Side-chain replacements in a minibinder against bacterial patatin

Target, bacterial patatin: MKLIDWLRQEEFSLTLSSGFFGFFAHTGILTVLEEEKLMPRRVMGASSGALAGACWAAGINSIDLRNILFDLKRQDFWDPGFGLGLLKGQKFRDKLTDILPVETFEECQIPLALSAYDIRSKQTLSLNSGALGPAIYASCAIPLMFQPIEIDDYKFLDGGLKDRPALASAKKGERIFFHHIASKSSWRNKDAPSIQIPKRENLASLAIYDLPRSGPTKLDVGQEAYQRAYFAMRRALNMELLDNNIYIAG

Starting binder: LERHLRPPFKFIREIEDPEDLRNLLDMIQEAYENQDPKSKDPADVFLYEALRQLVIEIQRQLQ

A model of the two together, with the target as the first chain:
């Protein structure tokens, strides 16, 4: 079955993995879904997937989201301070308030769930109600780099720590399209379970390899990653799923 | 810099599950690999050295 036929045959949910500065590649996928009118019934995300997915679910179209991401600068996030992380995260939270068109999950145009790691219980939780900006930050607060955020009785860090595919809220039998950021540090073994595509019924996955790696000092590389992910997704739509997966060069 | 690293070091040392430390190392190491070690921008110098020290501490805790 071709990926486009799998996406069209029934309603699907979208999940966007964590991955260092992967939101450019995610946004490339979102642009293709939007242009082809392949809209998911709900969005899930962790870390960079939460940032891109939540902004899109909140009502920011893919092109405006791309332009917002192209304009990001290190100074938008640079607030060193005393705490569990190097950066306080207040500038990041302020940036989210500035970007977001709505204040709550309930106001999103597409239902949304974000994975975040609770330090107190040592469990991944799915955030799906209430204040949106704090929840996006919680999912994106890379441990030791950003300070955790307290929401109610929970203290959250980045959901990619234990739920890289953002499947914490997935229900049995739910049809899910998964965009997997396969990048890793040089220390991590390529066969490490945390960076493998999970084996799950009704999961269709896309992994794009050889994308350029972007970061706060390489934001122009992100523009290339967006373009290559966009065209890779367009090619992938006409490819056959093999064991429900597509691996494609970016 | 030493003051900024005290709470992060305490957090690292309190992690008991080695798999949590491995996931943490992967995340921090990826950020570290993104840095330019030759930059003289004070923000870059601070971040590079802080990340370098964090990687070393996580690795030490895994041993």
């Amino acid at each position: 079955m071709k990926l486009i036929d799998w996406l069209r045959q029934e309603e699907f949910s979208l999940t966007l993995s964590s991955g260092f500065f992967g939101f450019f590649a995610h946004t490339g996928i979102l642009t293709v879904l939007e242009e082809e009118k392949l809209m998911p019934r709900r969005v899930m995300g962790a870390s960079s997937g939460a940032l891109a997915g939540a902004c899109w679910a909140a009502g920011i179209n893919s092109i405006d989201l791309r332009n917002i991401l192209f304009d990001l600068k290190r100074q938008d996030f640079w607030d060193p301070g005393f705490g569990l992380g190097l950066l306080k995260g207040q500038k990041f939270r302020d940036k989210l308030t500035d970007i977001l068109p709505v204040e709550t999950f309930e106001e999103c145009q597409i239902p949304l769930a974000l994975s975040a790691y609770d330090i107190r219980s040592k469990q991944t939780l799915s955030l799906n109600s209430g204040a949106l900006g704090p929840a996006i930050y919680a999912s994106c607060a890379i441990p030791l780099m950003f300070q955790p955020i307290e929401i109610d009785d929970y203290k959250f860090l980045d959901g990619g720590l234990k739920d890289r595919p953002a499947l914490a809220s997935a229900k049995k039998g739910e049809r899910i399209f998964f965009h997997h950021i396969a990048s890793k540090s040089s220390w991590r073994n390529k066969d490490a379970p945390s960076i493998q595509i999970p084996k799950r019924e009704n999961l269709a996955s896309l992994a794009i390899y050889d994308l350029p790696r972007s970061g706060p000092t390489k934001l122009d590389v992100g523009q290339e990653a967006y373009q290559r992910a966009y065209f890779a997704m367009r090619r992938a739509l006409n490819m056959e799923l093999l064991d429900n997966n597509i691996y494609i060069a970016g | 810099l030493e003051r900024h690293l005290r709470p992060p070091f305490k957090f690292i040392r309190e992690i008991e599950d080695p798999e949590d430390l491995r996931n943490l190392l992967d995340m921090i190491q990826e950020a570290y690999e993104n840095q330019d070690p030759k930059s003289k921008d004070p923000a870059d110098v601070f971040l590079y050295e802080a990340l370098r020290q964090l990687v070393i501490e996580i690795q030490r805790q895994l041993q």

All structures and outcomes here are computed predictions, with nothing measured in an assay.

What happens when binder Phe11, in helix 1, changes to Tyr?

Prediction: The variant ranks worse, so the starting binder remains the parent sequence, the best design so far and the basis for the next step. Both rings rest on target Leu84 and Leu144, though binder His4 loses touch with target Gly81. The added hydroxyl may be poorly suited to these nonpolar surroundings.

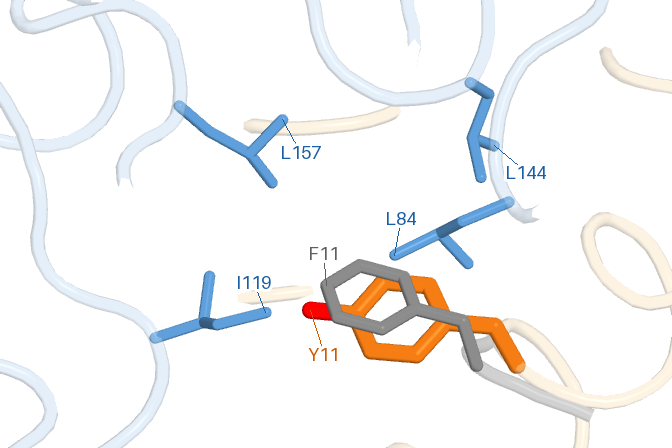
Binder Phe11 to Tyr, with the old side chain in gray, the new in orange, and target Leu84, Ile119, Leu144 and Leu157 in blue. Each close-up shows one of several predicted models, with close polar atoms joined by dashes; the discussion ignores those that don't recur across predictions.

How does the binder fare with Pro7 to Met in helix 1, plus Arg22 to Leu and Asp26 to Tyr in helix 2?

Prediction: It ranks far worse, and the replacements are dropped. In the parent sequence, Pro7 lies against target Gly83 and Asp26 hydrogen bonds to target Ser185, while Arg22 only grazes target Arg188. The variant cannot be placed reliably on the target, so its contacts are unknown.

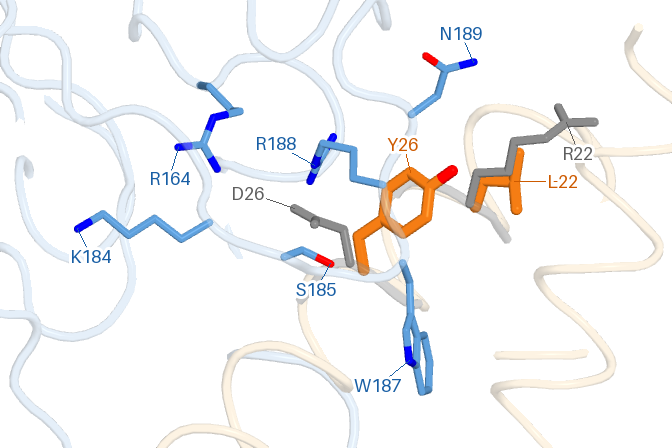
Binder Asp26 to Tyr and Arg22 to Leu, with target Arg164, Ser185, Trp187 and Arg188.

What follows from Asp17 to Asn in a binder loop, Leu25 to Asp in helix 2 and Leu51 to Ala in helix 3?

Prediction: This step is computed to be strongly unfavorable and is discarded. Binder Leu25 had packed against target Trp187, and binder Leu51 against target Met145. Neither successor keeps that contact, and Asn17 merely brushes target Lys162. Lost hydrophobic packing is a plausible cause.

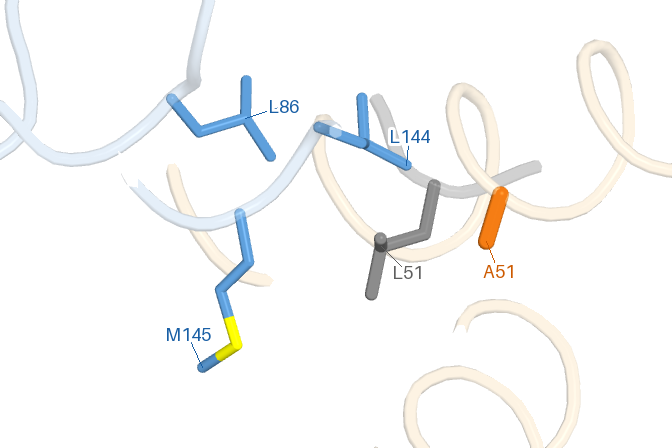
Binder Leu51 to Ala, with target Leu86, Leu144 and Met145.

What does His4 to Phe do near the start of the binder's first helix?

Prediction: It ranks better, and Phe4 enters the parent sequence. Histidine touched only target Gly81, whereas phenylalanine also covers target Pro80. A nonpolar ring probably suits the proline ring and exposed glycine backbone of this loop better than a polar imidazole does. Meanwhile, binder Phe11 trades target Leu84 for Leu157.

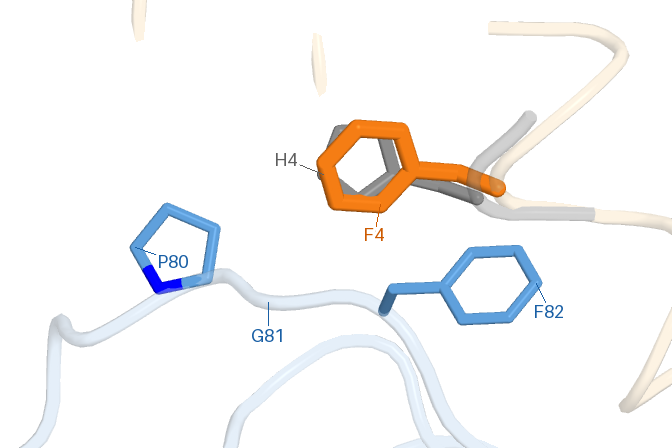
Binder His4 to Phe, with target Pro80, Gly81 and Phe82.

In binder helix 3, what is the effect of Ala43 to Trp?

Prediction: The design ranks far worse, and Ala43 stays. Alanine sits against target Trp78, and tryptophan extends to target Arg74 and Pro80 as well. Binder Pro7, however, loses target Phe82 and Leu84. The bulky indole may disturb the fit along this loop despite touching more of the target itself.

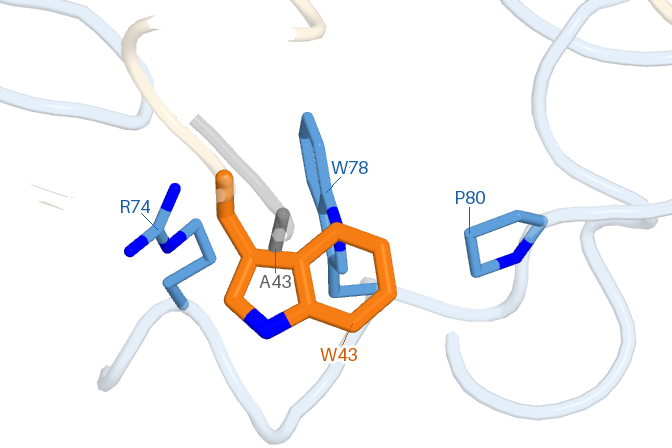
Binder Ala43 to Trp, with target Arg74, Trp78 and Pro80.

Suppose the binder takes Asp20 to Asn and Ala31 to Leu in helix 2, with Ala50 to Tyr in helix 3. How does it rank?

Prediction: It ranks better, and all three replacements join the parent sequence. Leu31 keeps target Phe20 and Met145 and adds target Ile142. Tyr50 still rests on target Leu86 and now hydrogen bonds to the target backbone at Leu86 and Leu144. Asn20 stays against target Lys162 without the former salt bridge. Fuller packing and the new hydrogen bonds could both contribute, but this step does not separate them.

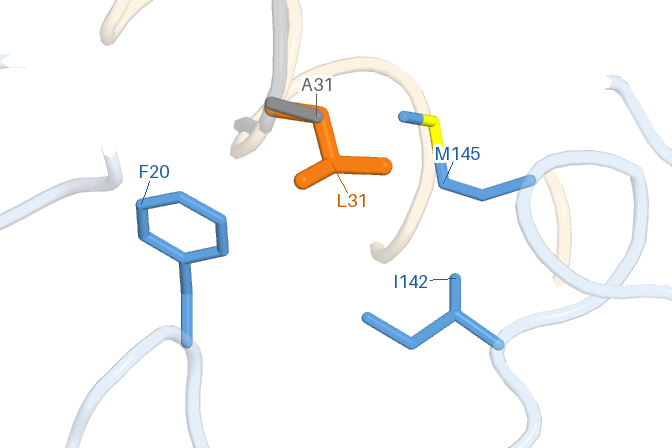
Binder Ala31 to Leu, with target Phe20, Ile142 and Met145.

What comes of combining binder Phe11 to Asn, Leu31 to Phe and, in a loop, Asp41 to Asn?

Prediction: The combination is computed to be strongly unfavorable and is set aside. Asn11 retains target Leu84 but loses Leu144, and neutral Asn41 gives up the salt bridge to target Arg74. Phe31 keeps the leucine's partners and reaches target Pro216. The losses may outweigh that gain, or the larger ring may itself fit poorly.

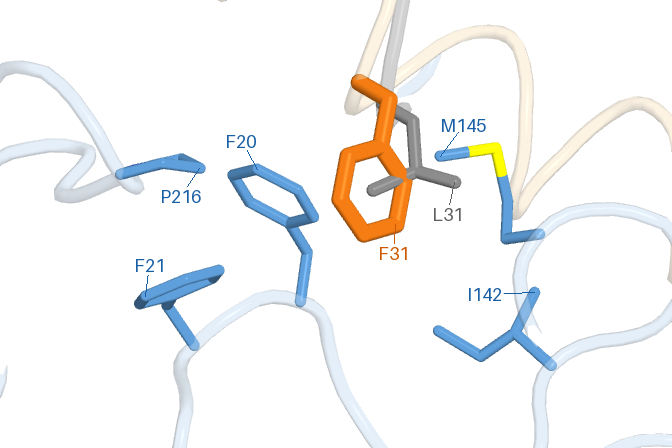
Binder Leu31 to Phe, with target Phe20, Ile142, Met145 and Pro216.

How do Asp26 to Asn, Met27 to Phe and Ile28 to Thr, neighbors in binder helix 2, affect the design?

Prediction: It ranks worse, leaving the parent sequence unchanged. In the parent, Asp26 forms a salt bridge with target Arg164 and a hydrogen bond with target Ser183, and Asn26 makes neither. Phe27 keeps the methionine's contacts and adds target Ile142, while Thr28 loses an already marginal contact. The missing polar interactions offer one explanation.

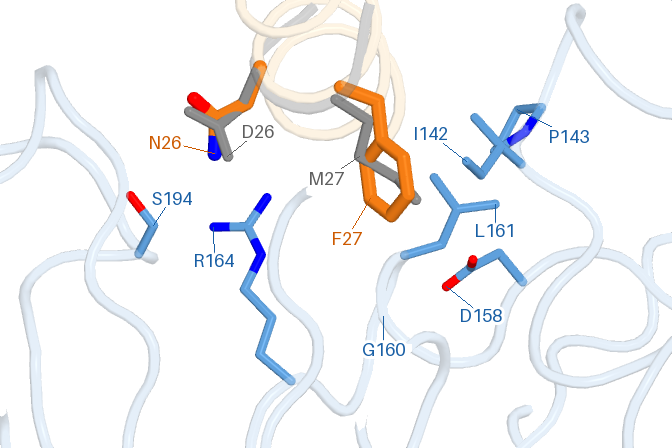
Binder Met27 to Phe and Asp26 to Asn, with target Ile142, Pro143, Leu161 and Arg164.

What if binder Phe11 to Gln accompanies Ala43 to Ile and Phe46 to Val in helix 3?

Prediction: The variant ranks far worse and is not kept. Gln11, like asparagine earlier, touches target Leu84 but not Leu144. Ile43 adds contact with target Arg74, and position 46 switches from target Leu86 to Trp78. Polarity at 11 and bulk at 43 echo earlier setbacks, though neither is isolated here.

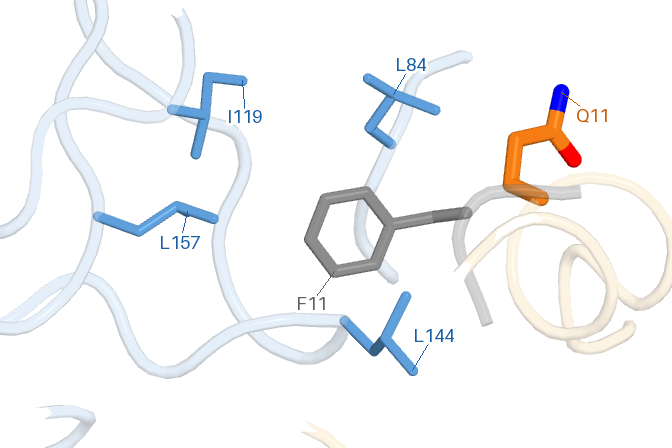
Binder Phe11 to Gln, with target Leu84, Ile119, Leu144 and Leu157.

Where does the binder stand after Phe4 to His, together with Glu30 to Tyr and Asn34 to Ser in helix 2?

Prediction: These replacements are computed to be unfavorable, and none is retained. Phe4 had covered target Pro80, Gly81, Phe82 and Leu86, whereas His4 only skims Phe82. Tyr30 exchanges a hydrogen bond to the backbone of target Lys184 for one to target Arg213, and the shorter Ser34 no longer reaches target Phe20. Any of these could contribute.

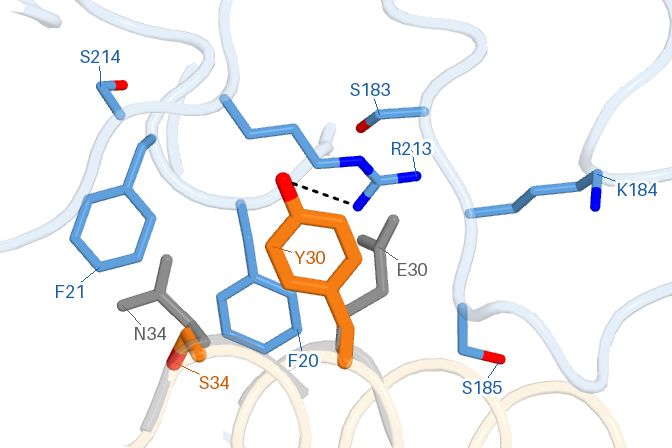
Binder Glu30 to Tyr and Asn34 to Ser, with target Phe20, Lys184, Ser185 and Arg213.

How does binder Phe4 to Tyr compare with the parent sequence?

Prediction: The two rank about the same, and Phe4 is kept. Tyrosine lies against the same target residues, Pro80, Gly81, Phe82 and Leu86. The shared six-membered ring seems to be what matters, with a hydroxyl tolerated more readily here than at binder position 11.

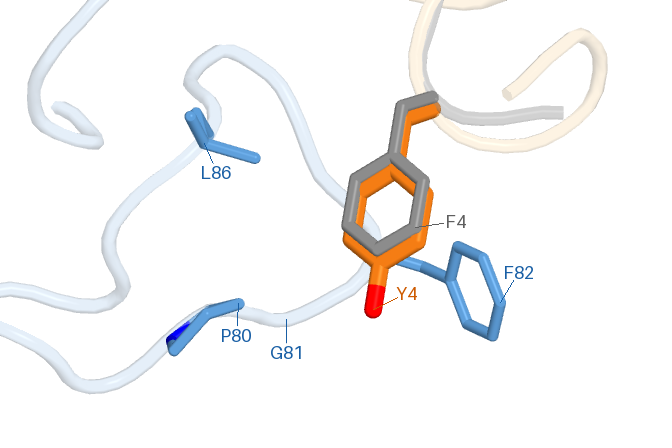
Binder Phe4 to Tyr, with target Pro80, Gly81, Phe82 and Leu86.

What results from Arg22 to Ser alone in binder helix 2?

Prediction: The design ranks far worse, so Arg22 stays. Its backbone hydrogen bond to target Arg188 gives way to one with target Ser185, although serine still touches Arg188. The whole binder shifts: its Arg3 leaves target Phe82, and its Phe4 leaves target Pro80 and Gly81. Arginine may help set the binder's orientation, perhaps partly because it favors a helix more than serine does.

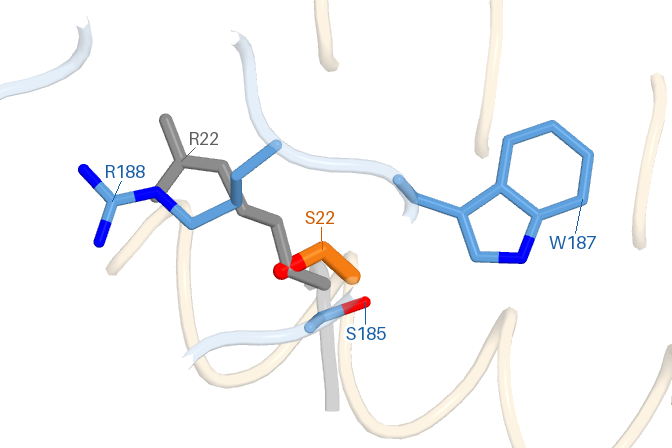
Binder Arg22 to Ser, with the old binder overlaid on the new pose beside target Ser185, Trp187 and Arg188.

What is the outcome of binder Leu31 to Val?

Prediction: The step is computed to be roughly neutral, and the parent sequence keeps Leu31. Valine meets target Phe20, Ile142 and Met145 just as leucine does, and binder Leu51 gains contact with target Met145. This hydrophobic patch appears to accept either branched aliphatic side chain.

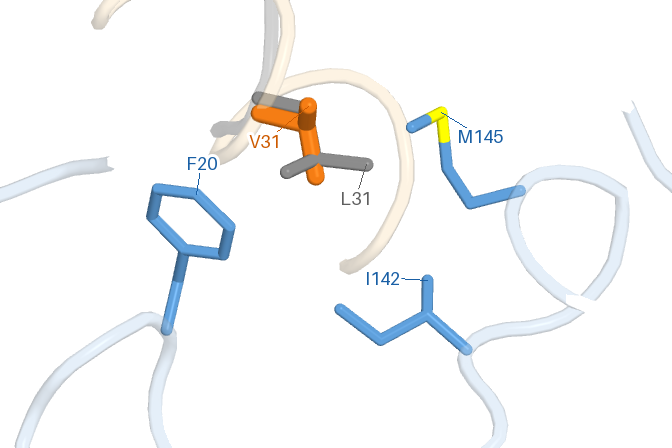
Binder Leu31 to Val, with target Phe20, Ile142 and Met145.

How does the design respond to Glu19 to Asp, Leu24 to Tyr and Glu33 to Thr along binder helix 2?

Prediction: It ranks worse, and the step is discarded. Glu19 had formed a salt bridge with target Arg188, and Glu33 had paired with target Arg213 while hydrogen bonding to target Ser186. Neither shorter replacement holds a stable contact, which suggests that reach matters alongside charge. Tyr24 gains a hydrogen bond to the backbone of target Pro143 but loses target Leu144.

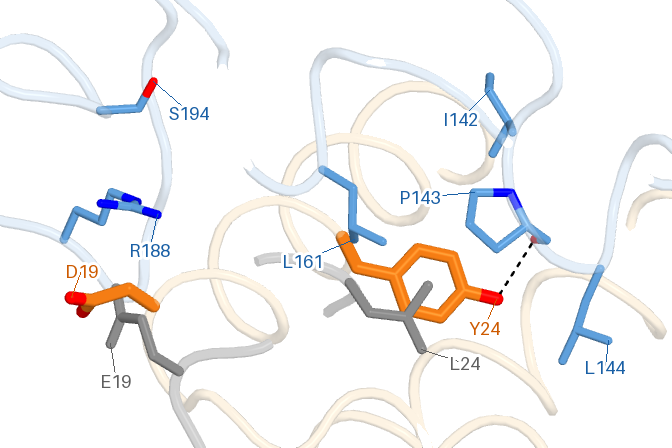
Binder Leu24 to Tyr and Glu19 to Asp, with target Pro143, Leu144, Leu161 and Arg188.

What does binder Phe4 to His do on its own?

Prediction: It is computed to be strongly unfavorable, and Phe4 remains. Histidine makes no lasting contact with the target loop that phenylalanine covered. Binder Leu5 takes up target Pro80, Gly81 and Phe82, but binder Tyr50 loses its hydrogen bond to target Leu86. Phe4 thus appears to anchor this region. The same replacement cost less alongside Tyr30 and Ser34, so its effect may depend on context.

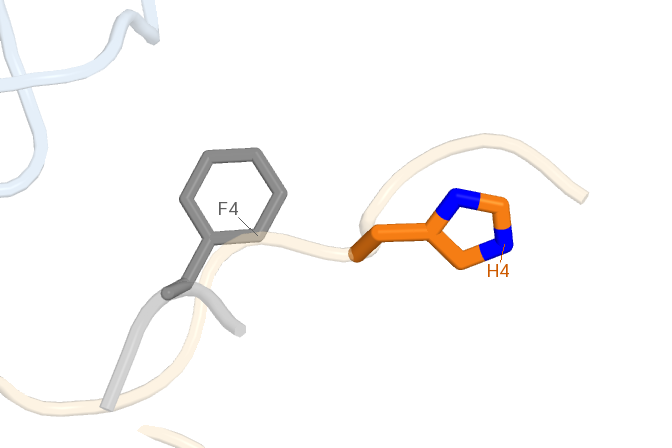
Binder Phe4 to His, with the old binder overlaid on the new pose and no target residue near enough to draw.

In binder helix 3, how does Leu54 to Phe turn out?

Prediction: The variant ranks worse, and Leu54 is retained. Either side chain touches target Leu144, but with phenylalanine present, binder Pro8 and Phe11 lose that residue while binder Ile28 gains it. The larger ring may crowd a cluster of side chains sharing one target leucine.

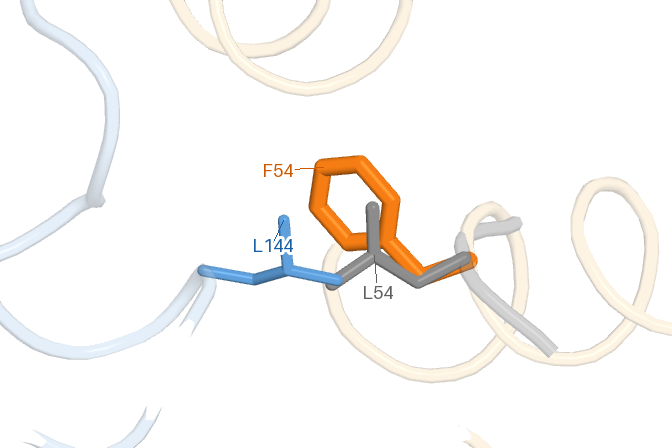
Binder Leu54 to Phe, with target Leu144.

What happens with Ile12 to Met in binder helix 1, Asp41 to Arg in the loop and Tyr50 to Leu in helix 3?

Prediction: This design ranks far worse and is dropped. No dependable pose emerges, so only the old contacts offer clues. Ile12 had rested on target Leu144, Asp41 had paired with target Arg74, and Tyr50 had hydrogen bonded to the target backbone. Reversing the charge could cause repulsion, and leucine has no hydroxyl to offer.

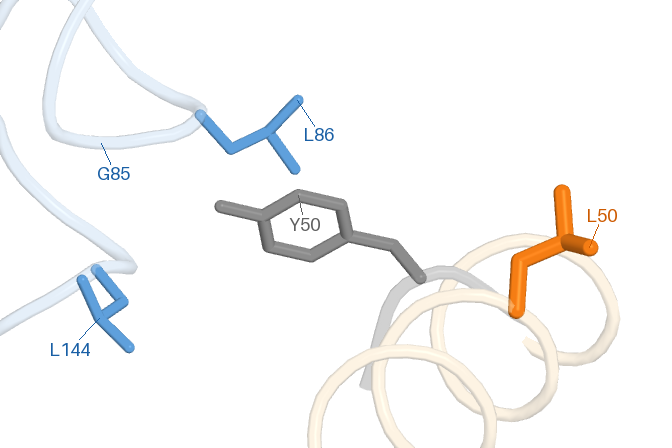
Binder Tyr50 to Leu, with the variant overlaid on the earlier pose beside target Gly85, Leu86 and Leu144.

How does the binder rank with Phe11 to Met, Asp26 to Leu and Leu47 to Tyr, one in each helix?

Prediction: It ranks far worse, and the parent sequence stands. Met11 loses target Leu144. Leu26 touches target Ile195 in place of the aspartate's polar links to target Arg164 and Ser183. Tyr47 keeps target Trp78 and Met145 and adds target Leu86. The losses at 11 and 26 are plausible causes, though their shares cannot be separated.

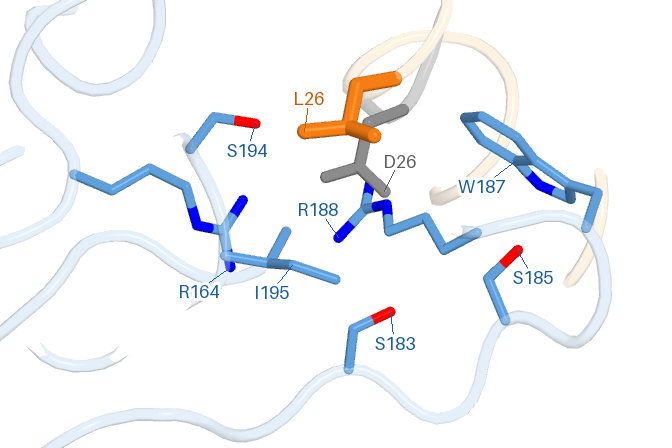
Binder Asp26 to Leu, with target Arg164, Ser183, Ser185 and Ile195.

The best design overall carries His4 to Phe, Asp20 to Asn, Ala31 to Leu and Ala50 to Tyr. It ranks far better than the starting binder, and its interface is predicted with confidence.

Final binder: LERFLRPPFKFIREIEDPENLRNLLDMIQELYENQDPKSKDPADVFLYEYLRQLVIEIQRQLQ

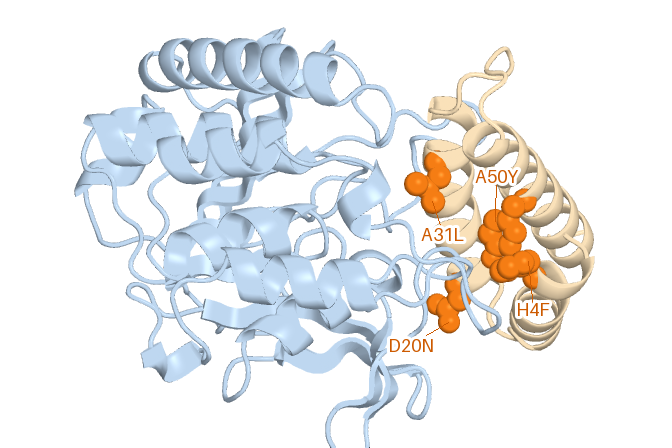
The whole final complex, with the target in pale blue, the binder in pale orange and side chains that differ from the start as orange spheres.

Against this target, the predictions favor close hydrophobic packing on its loops. Binder position 4 does best with Phe or Tyr against target Pro80 through Phe82, and position 31 accepts Leu or Val against target Phe20, Ile142 and Met145. Binder Pro8, Phe11, Ile12, Leu24 and Leu54 surround target Leu144. Binder Tyr50, introduced as part of a favorable group, adds hydrogen bonds to the target backbone.

The predictions also favor keeping binder Arg22 and the acidic residues Glu19, Asp26, Glu33 and Asp41, which meet target Arg188, Arg164, Arg213 and Arg74 respectively, although these acids were replaced only in combinations. Single replacements argue against His at binder position 4, Tyr at 11, Ser at 22, Trp at 43 and Phe at 54. Extra bulk is best avoided where it displaces packing that neighboring side chains already provide.